Mutating a nanobody against a DUF6894 protein

The target was a DUF6894 domain-containing protein from Phyllobacterium, possibly one domain of a longer chain. The site lay where a helix ran beside strand and loop residues, with hydrophobic side chains set among several acidic ones.

Target sequence: MPLFRFVFDEGEGLDAITPIAFPDHEAAIDAAHKAAKESLIDAVIEGYDPTTWVVRIYNEPGELLKTIFVSDLLRTKTE

The binder was a nanobody of 117 residues, numbered sequentially here and not by an antibody scheme.

Starting sequence: QVQLQESGGGLVQPGGSLRLSCAASGSSISGYVVGWYRQAPGKQREPVAISLSPRATFYAEPVKGRFTISRDNAQNKVYLQMNSLKPEDTAVYYCWLREKGSEDESWGQGTQVTVSS

Predicted complex (target, then binder):
């Protein structure tokens, strides 16, 4: 089962997660989208501005597969 | 300095459930990434469930849908609800946390989970 690495960029702080197994890169991207949405909700509740936050997904060799901009999640909800 | 103590491990039959608890002391877990790792005999320690914030969670595929991480910031505790346990889940489970934007991390001593008939 392939490994994927997720990097959360919350402005000045980067949080990388130890590589996690997913069936394929689509599943990893789906998990990252879900986590980004939940992070957005928690940020709003706590009074933070998450509009510059980004989640990047890498495969095991280190190739960037996807960049998720948290601000894009706001637009899809209201459009 | 944050100290972590796990509890709730034990012997359980396949299909059973366990709830692991991790009590943190020395600092509030607010502002921390928290999680559970496990290490089976002869294997490297691996992430099981990670909580970036109360709602934002990641799960390793083998446990997705069966395990749920949660936290109680008021009681300064982290939980792992483990349902539908399989023999493959047999491992020492470690509570873990890391301050956001830092390399400072803390590990618990581990609690044994054994799934066997």
């Amino acid at each position: 089962m392939p490994l994927f690495r997720f990097v959360f960029d919350e402005g000045e702080g980067l949080d990388a997660i130890t590589p996690i197994a997913f069936p394929d890169h689509e599943a990893a991207i789906d998990a990252a989208h879900k986590a980004a949405k939940e992070s957005l909700i928690d940020a709003v509740i706590e009074g933070y501005d998450p509009t510059t936050w980004v989640v990047r997904i890498y495969n095991e060799p280190g190739e960037l597969l996807k960049t998720i901009f948290v601000s894009d999640l706001l637009r899809t909800k209201t459009e | 300095q944050v100290q972590l103590q796990e509890s709730g491990g034990g012997l359980v039959q396949p299909g059973g459930s366990l709830r692991l608890s991790c009590a943190a002391s020395g600092s509030s877990i607010s502002g921390y990434v928290v999680g559970w790792y496990r290490q089976a005999p002869g294997k490297q320690r691996e992430p099981v469930a990670i909580s970036l914030s109360p709602r934002a969670t990641f799960y390793a595929e083998p446990v997705k849908g069966r395990f749920t991480i949660s936290r109680d910031n008021a009681q300064n505790k982290v939980y792992l609800q483990m349902n539908s346990l399989k023999p493959e889940d047999t491992a020492v489970y470690y509570c873990w946390l890391r301050e956001k934007g830092s390399e400072d991390e803390s590990w618990g001593q581990g609690t044994q989970v054994t799934v066997s008939s």

Every structure, and every gain, loss or tie described here, was a computational estimate and not a measurement. A script chose the mutations, and each variant was made from and compared with the best design so far, the incumbent. At the start, the nanobody's CDR2 lay against the target's helix and strand residues, while CDR3 and several framework residues met its loops.

The first variant, R55D in CDR2, was a far poorer predicted binder. Arg55 had rested against the target's Glu38, Ile41 and Asp42, forming both a salt bridge and a backbone hydrogen bond with Asp42. With aspartate, the model could not place the nanobody reliably. A short, negative side chain facing an acidic helix probably exchanged attraction for repulsion.

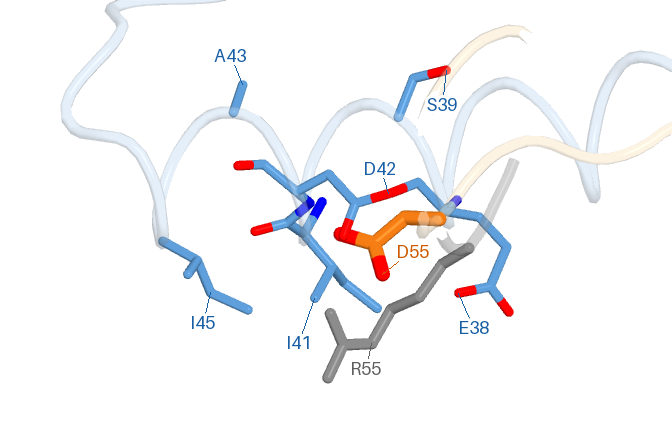
R55D laid onto the earlier pose near the target's Glu38, Ile41 and Asp42, with the old side chain gray, the new one orange and target residues blue. Dashes in these pictures mark polar contacts in a single prediction; only those that persist from model to model count as bonds in the text.

L52F with F58P, both in CDR2, made binding less likely, by the model. Leu52 had touched the target's Phe8, and Phe58 had filled a hydrophobic patch of Phe6, Phe8, Ile17, Ile20, Ala31, Ala32 and Ala35. No dependable pose remained. Proline would cover little of that patch and constrain the backbone, although its effect could not be separated from that of L52F.

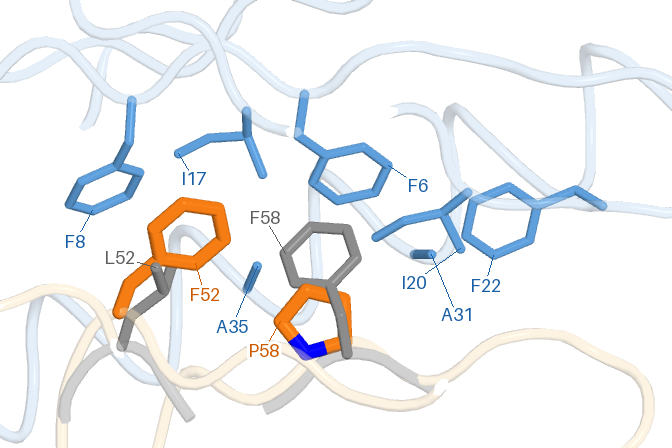
L52F and F58P beside the target's Phe6, Phe8, Ile17 and Ile20.

Combining S53F, R55D and R98K gave a much poorer predicted binder. Ser53 had hydrogen-bonded to the target's Asp42, and Arg98 in CDR3 had made a salt bridge with Asp15 and a hydrogen bond to the Ala16 backbone. The variant's placement was uncertain. R55D had been very damaging alone, so little could be learned about its companions.

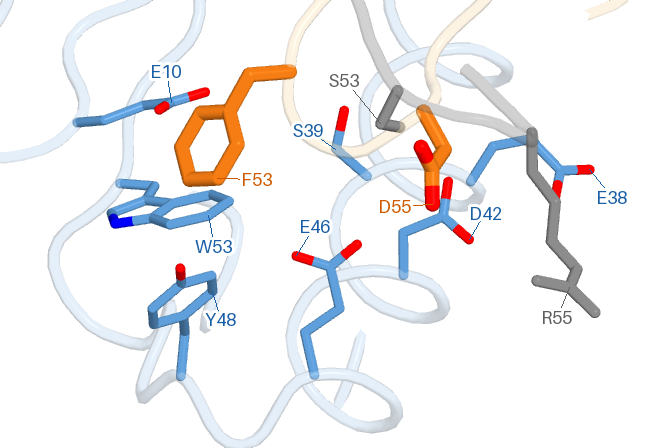
S53F and R55D laid onto the earlier pose near the target's Glu38, Asp42 and Tyr48.

P54I left the predicted likelihood of binding about the same. Pro54 in CDR2 had leaned on the target's Asp42, whereas Ile54 reached that residue through a backbone hydrogen bond. Replacing proline frees a backbone NH, but trading one contact for another brought no net benefit, and the starting design remained the incumbent.

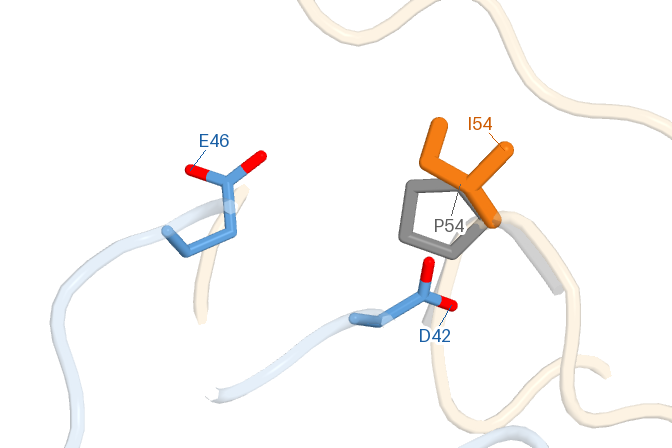
P54I beside the target's Asp42 and Glu46.

With R55Y, F58V and R98Q together, the nanobody was a poorer predicted binder. The mutations removed the positive charges that had paired with the target's Asp42 and Asp15 and shrank the side chain in the hydrophobic patch. The model found no convincing arrangement, and any of the three could have contributed.

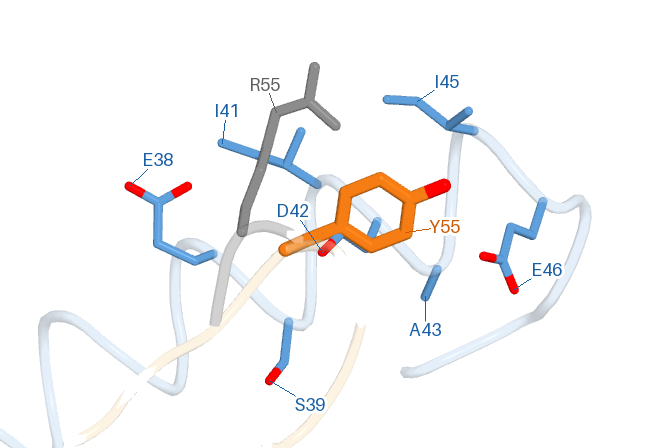
R55Y laid onto the earlier pose near the target's Glu38, Ile41 and Asp42.

R98V on its own was far less likely to bind, by the model. Valine could reproduce neither arginine's salt bridge to the target's Asp15 nor its hydrogen bond to the Ala16 backbone, and the pose became unreliable. This stretch of target loop appeared to need a polar partner with some reach.

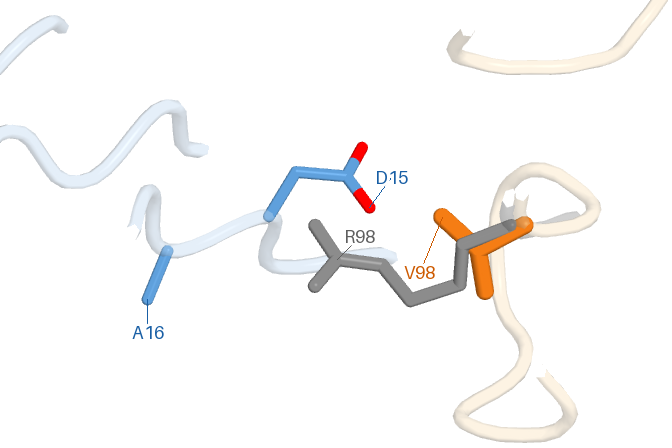
R98V laid onto the earlier pose near the target's Asp15 and Ala16.

A56S, in CDR2, produced a better predicted binder and became the incumbent. Ala56 had sat against Glu38 and Ser39 of the target's helix. Serine kept those contacts and added hydrogen bonds to Ser39 and the Ala35 backbone, while the neighbouring binder residue Thr57 gained a backbone hydrogen bond to Glu38. A hydroxyl group evidently found polar partners here while adding little bulk.

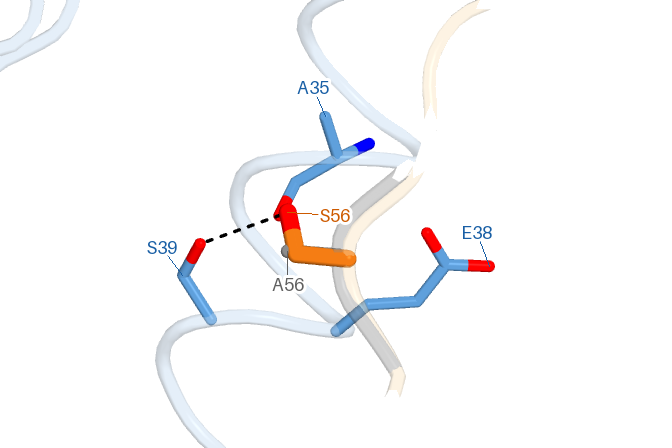
A56S beside the target's Ala35, Glu38 and Ser39.

The triple mutation P54R, R55K and S56N made a far poorer predicted binder. It altered three consecutive residues facing the target's helix, including the Arg55 paired with Asp42 and the newly hydrogen-bonded Ser56, and no trustworthy pose emerged. Lysine keeps the charge but lacks arginine's broad guanidinium group, and asparagine needs more room than serine. Neither explanation was tested separately.

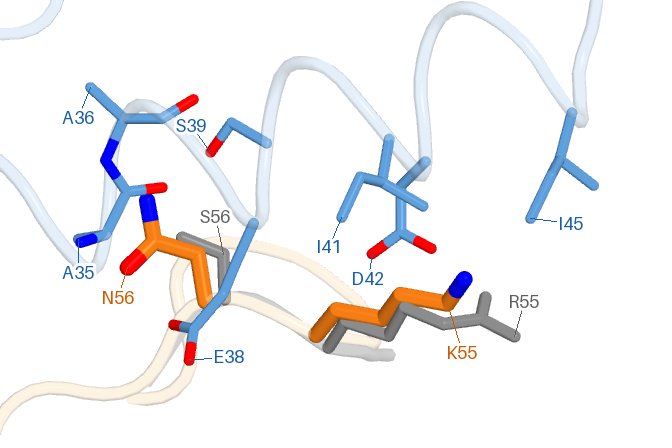
R55K and S56N laid onto the earlier pose near the target's Ala35, Ser39 and Asp42.

S56G together with Y59W was much less likely to bind, by the model. Glycine removed the hydroxyl that had bonded to the target's Ala35 and Ser39, and tryptophan enlarged a CDR2 residue that had only grazed Ile20 and Phe22. The complex could not be modelled with confidence. Lost hydrogen bonds, a looser loop and crowding were all possible causes.

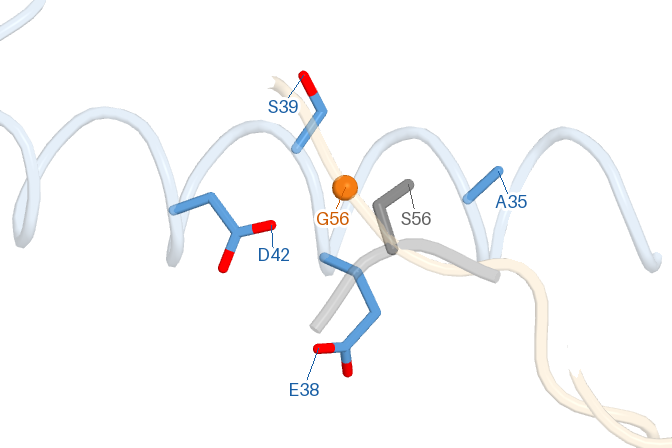
S56G beside the target's Ala35, Glu38 and Ser39.

Pairing R55K with G101L also gave a far poorer predicted binder, with no settled pose. Gly101 in CDR3 had hydrogen-bonded through its backbone to the target's Asp15, an approach that leucine might obstruct. Lysine at 55, opposite Asp42, had now appeared in two large losses, which suggested that charge alone was insufficient, though it was never tried by itself.

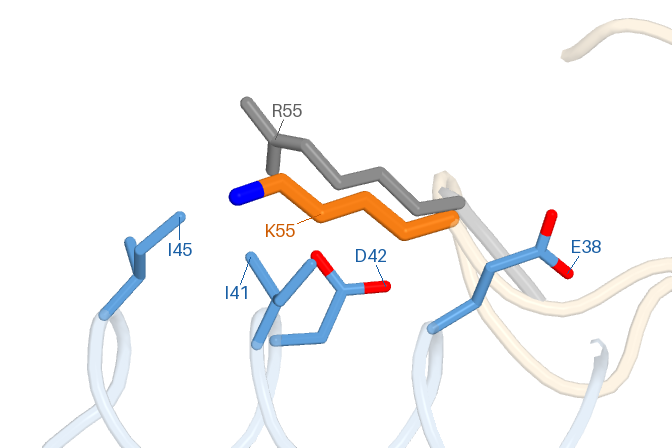
R55K laid onto the earlier pose near the target's Ile41 and Asp42.

After F58W, binding was far less likely, by the model. Phe58 had nestled among the target's Phe6, Phe8, Ile17, Ala31, Ala32 and Ala35, and with tryptophan the placement became doubtful. Both residues are aromatic, so the simplest inference was that the larger ring system did not fit.

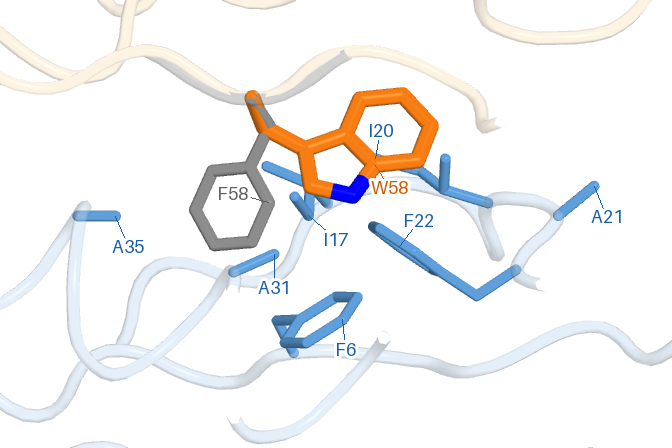
F58W laid onto the earlier pose near the target's Phe6, Ile17, Ile20 and Ala35.

R98N was a much poorer predicted binder. In this incumbent, Arg98's only steady contact was its hydrogen bond to the target's Ala16 backbone, yet asparagine left the model without a reliable pose. Taken with R98V, this suggested that polarity was not enough, and that arginine's length, or its charge near Asp15, mattered.

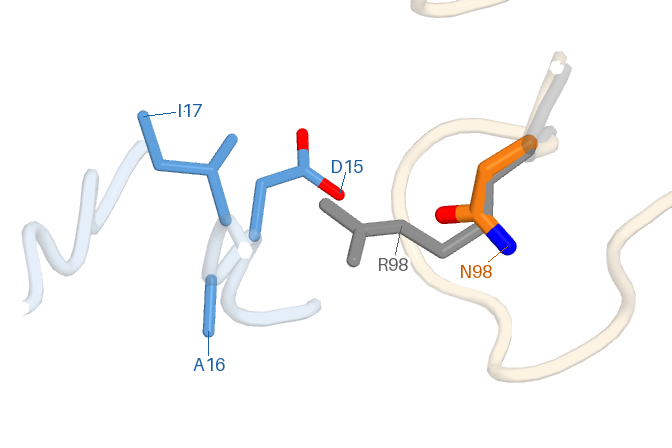
R98N laid onto the earlier pose near the target's Asp15 and Ala16.

L52I was neither a better nor a poorer predicted binder to any clear degree. Isoleucine kept leucine's contact with the target's Phe8 and added Ile17, but the binder's Thr57 lost its backbone hydrogen bond to Glu38. The small changes may have cancelled, and the A56S design stayed the incumbent.

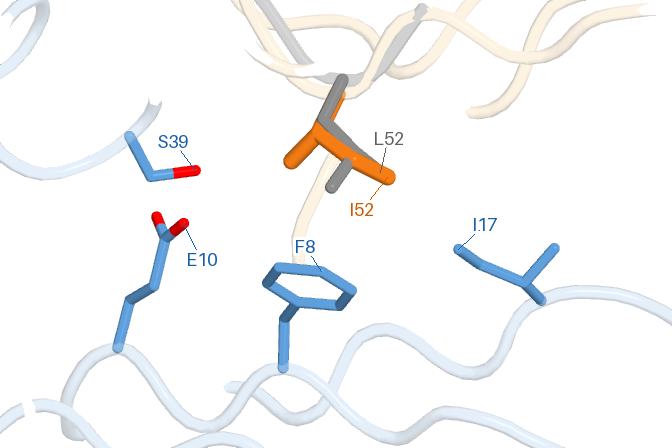
L52I beside the target's Phe8 and Ile17.

L52Y, S53G and F58I together made binding more likely, by the model, and all three were carried forward. Tyr52 retained the target's Phe8 and extended to Glu10. Gly53 gave up serine's hydrogen bond and hardly met Asp42, although the binder's Ser56 gained a backbone hydrogen bond to that residue. Ile58 kept Phe6, Phe8 and Ala35 and exchanged Ile17, Ala31 and Ala32 for Ile20 and Phe22. No single mutation could be credited, but the patch plainly did not require an aromatic partner.

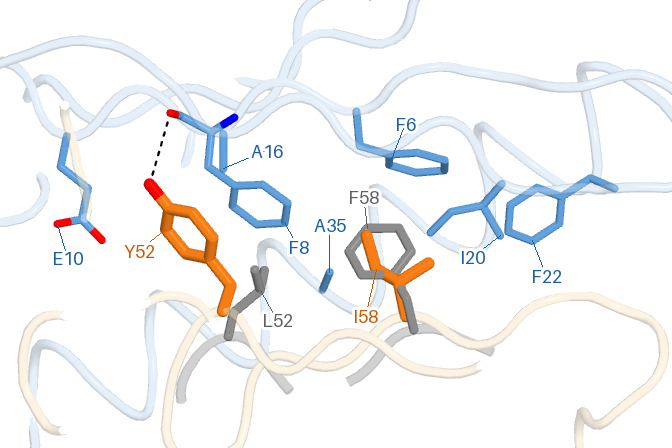
L52Y and F58I beside the target's Phe6, Phe8, Glu10, Ile20 and Phe22.

V33I in CDR1 yielded a better predicted binder and was retained. Val33 had made no persistent contact, whereas isoleucine, one carbon larger, reached the target's Asp15 and Ile17. Elsewhere the binder's Arg55 gained contact with Ile45, and Ile58 lost Phe22. The extra carbon probably filled a gap against the target's loop.

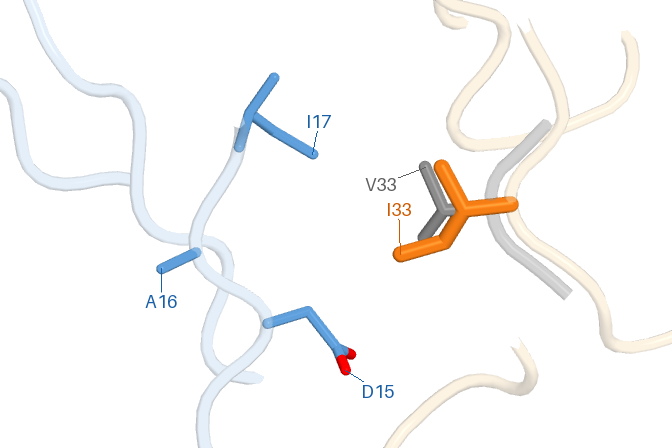
V33I beside the target's Asp15 and Ile17.

The variant with G53R and K100R was more likely to bind, by the model, and took over as incumbent. Where Gly53 had scarcely reached the target, Arg53 formed a salt bridge with Glu10 and lay against Asp42, Tyr48 and Trp53. In CDR3, Lys100 had been Glu10's salt-bridge partner, but Arg100 only brushed Glu10 and Asp15. The binder's Pro54 also lost contact with Asp42. Arginine suits a surface that mixes acids and aromatic rings, so position 53 was the likelier source of the gain, though it was not isolated.

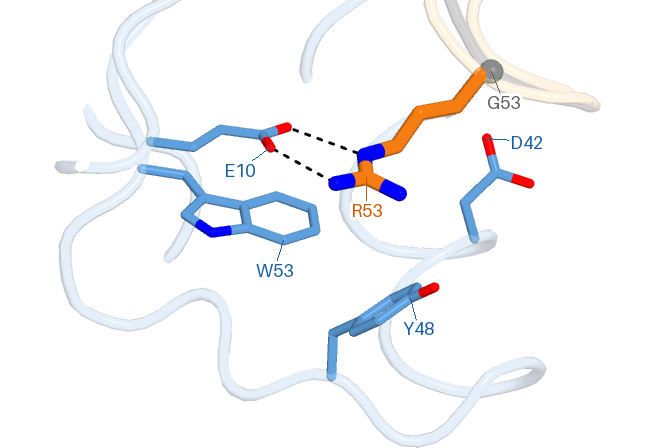
G53R beside the target's Glu10, Asp42, Tyr48 and Trp53.

Y32H, Y52I and P54I in combination gave a far poorer predicted binder. Position 32 in CDR1 had no lasting contact before or after. Tyr52 had by now been hydrogen-bonding to the target's Glu10 and Asp15, whereas Ile52 touched only Phe8. Ile54 made a backbone hydrogen bond to Asp42 and met Glu46, and Arg100 gained a salt bridge with Glu10. However, the binder's Ile33 lost Ile17, Arg55 lost Ile45, and Thr57 lost a hydrogen bond to Lys34, suggesting a shift across the interface.

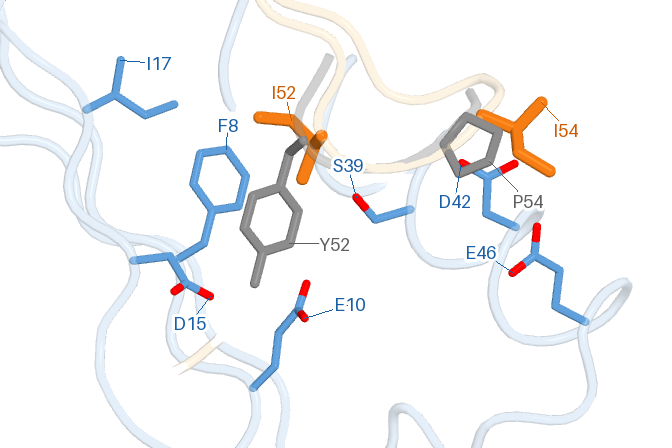
Y52I and P54I beside the target's Phe8, Glu10, Asp15, Asp42 and Glu46.

Y32H with Y52I was about as likely to bind as the incumbent, by the model, and was not adopted. His32 again made no steady contact. The hydrogen bonds from position 52 to the target's Glu10 and Asp15 disappeared, as did the contact from the binder's Ile33 to Ile17, so these were apparently dispensable. The comparison with the preceding variant pointed to P54I, harmless earlier but costly in this background. Proline's rigidity may have mattered more once its neighbours had changed, although the contacts did not establish that.

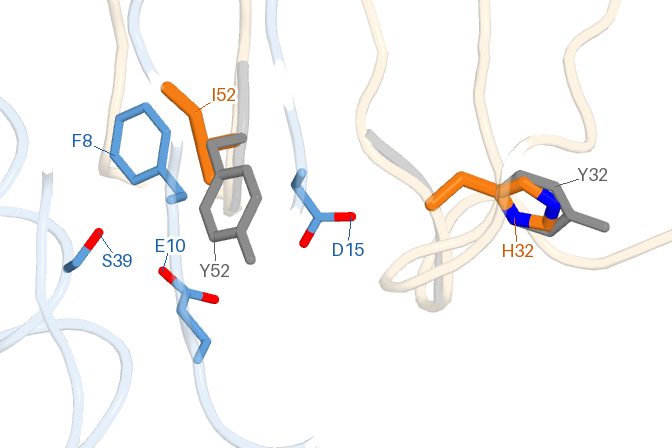
Y32H and Y52I, with the target's Phe8, Glu10 and Asp15.

The best design overall was therefore the incumbent established by G53R and K100R. It differed from the start by V33I, L52Y, S53R, A56S, F58I and K100R, and was a far better predicted binder with a confidently modelled interface.

Final sequence: QVQLQESGGGLVQPGGSLRLSCAASGSSISGYIVGWYRQAPGKQREPVAISYRPRSTIYAEPVKGRFTISRDNAQNKVYLQMNSLKPEDTAVYYCWLRERGSEDESWGQGTQVTVSS

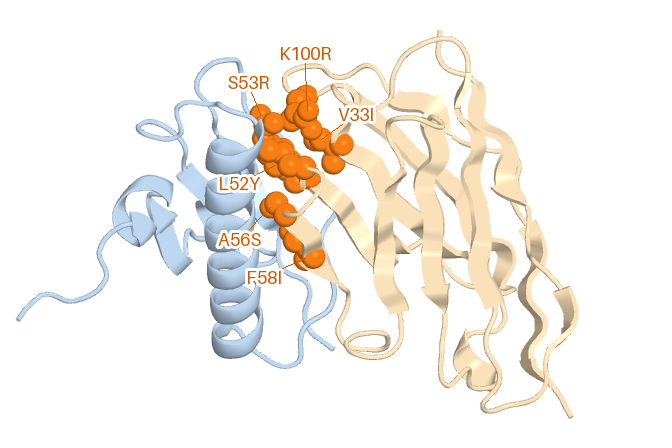
The final complex, with the target pale blue, the binder pale orange and side chains that differ from the start as orange spheres.

For this target, the predictions favored a hydrophobic centre bordered by arginines. CDR2 carried most of the interface, with Ile58 against the target's Phe6, Phe8, Ile20 and Phe22, and tyrosine, leucine or isoleucine at 52 covering Phe8. Arg55 paired with the target's Asp42 and Glu46, Arg53 with Glu10, and Arg98 in CDR3 with the Ala16 backbone. The small, polar Ser56 suited the helix, and Ile33 suited the loop at Asp15 and Ile17. The binder's framework residues Tyr37, Pro47 and Glu61, along with Gly101, kept loop contacts from start to finish. The predictions argued against an acid at 55, a short side chain at 98 and tryptophan at 58, and against giving up Pro54 in the later design, even though that mutation had once been neutral.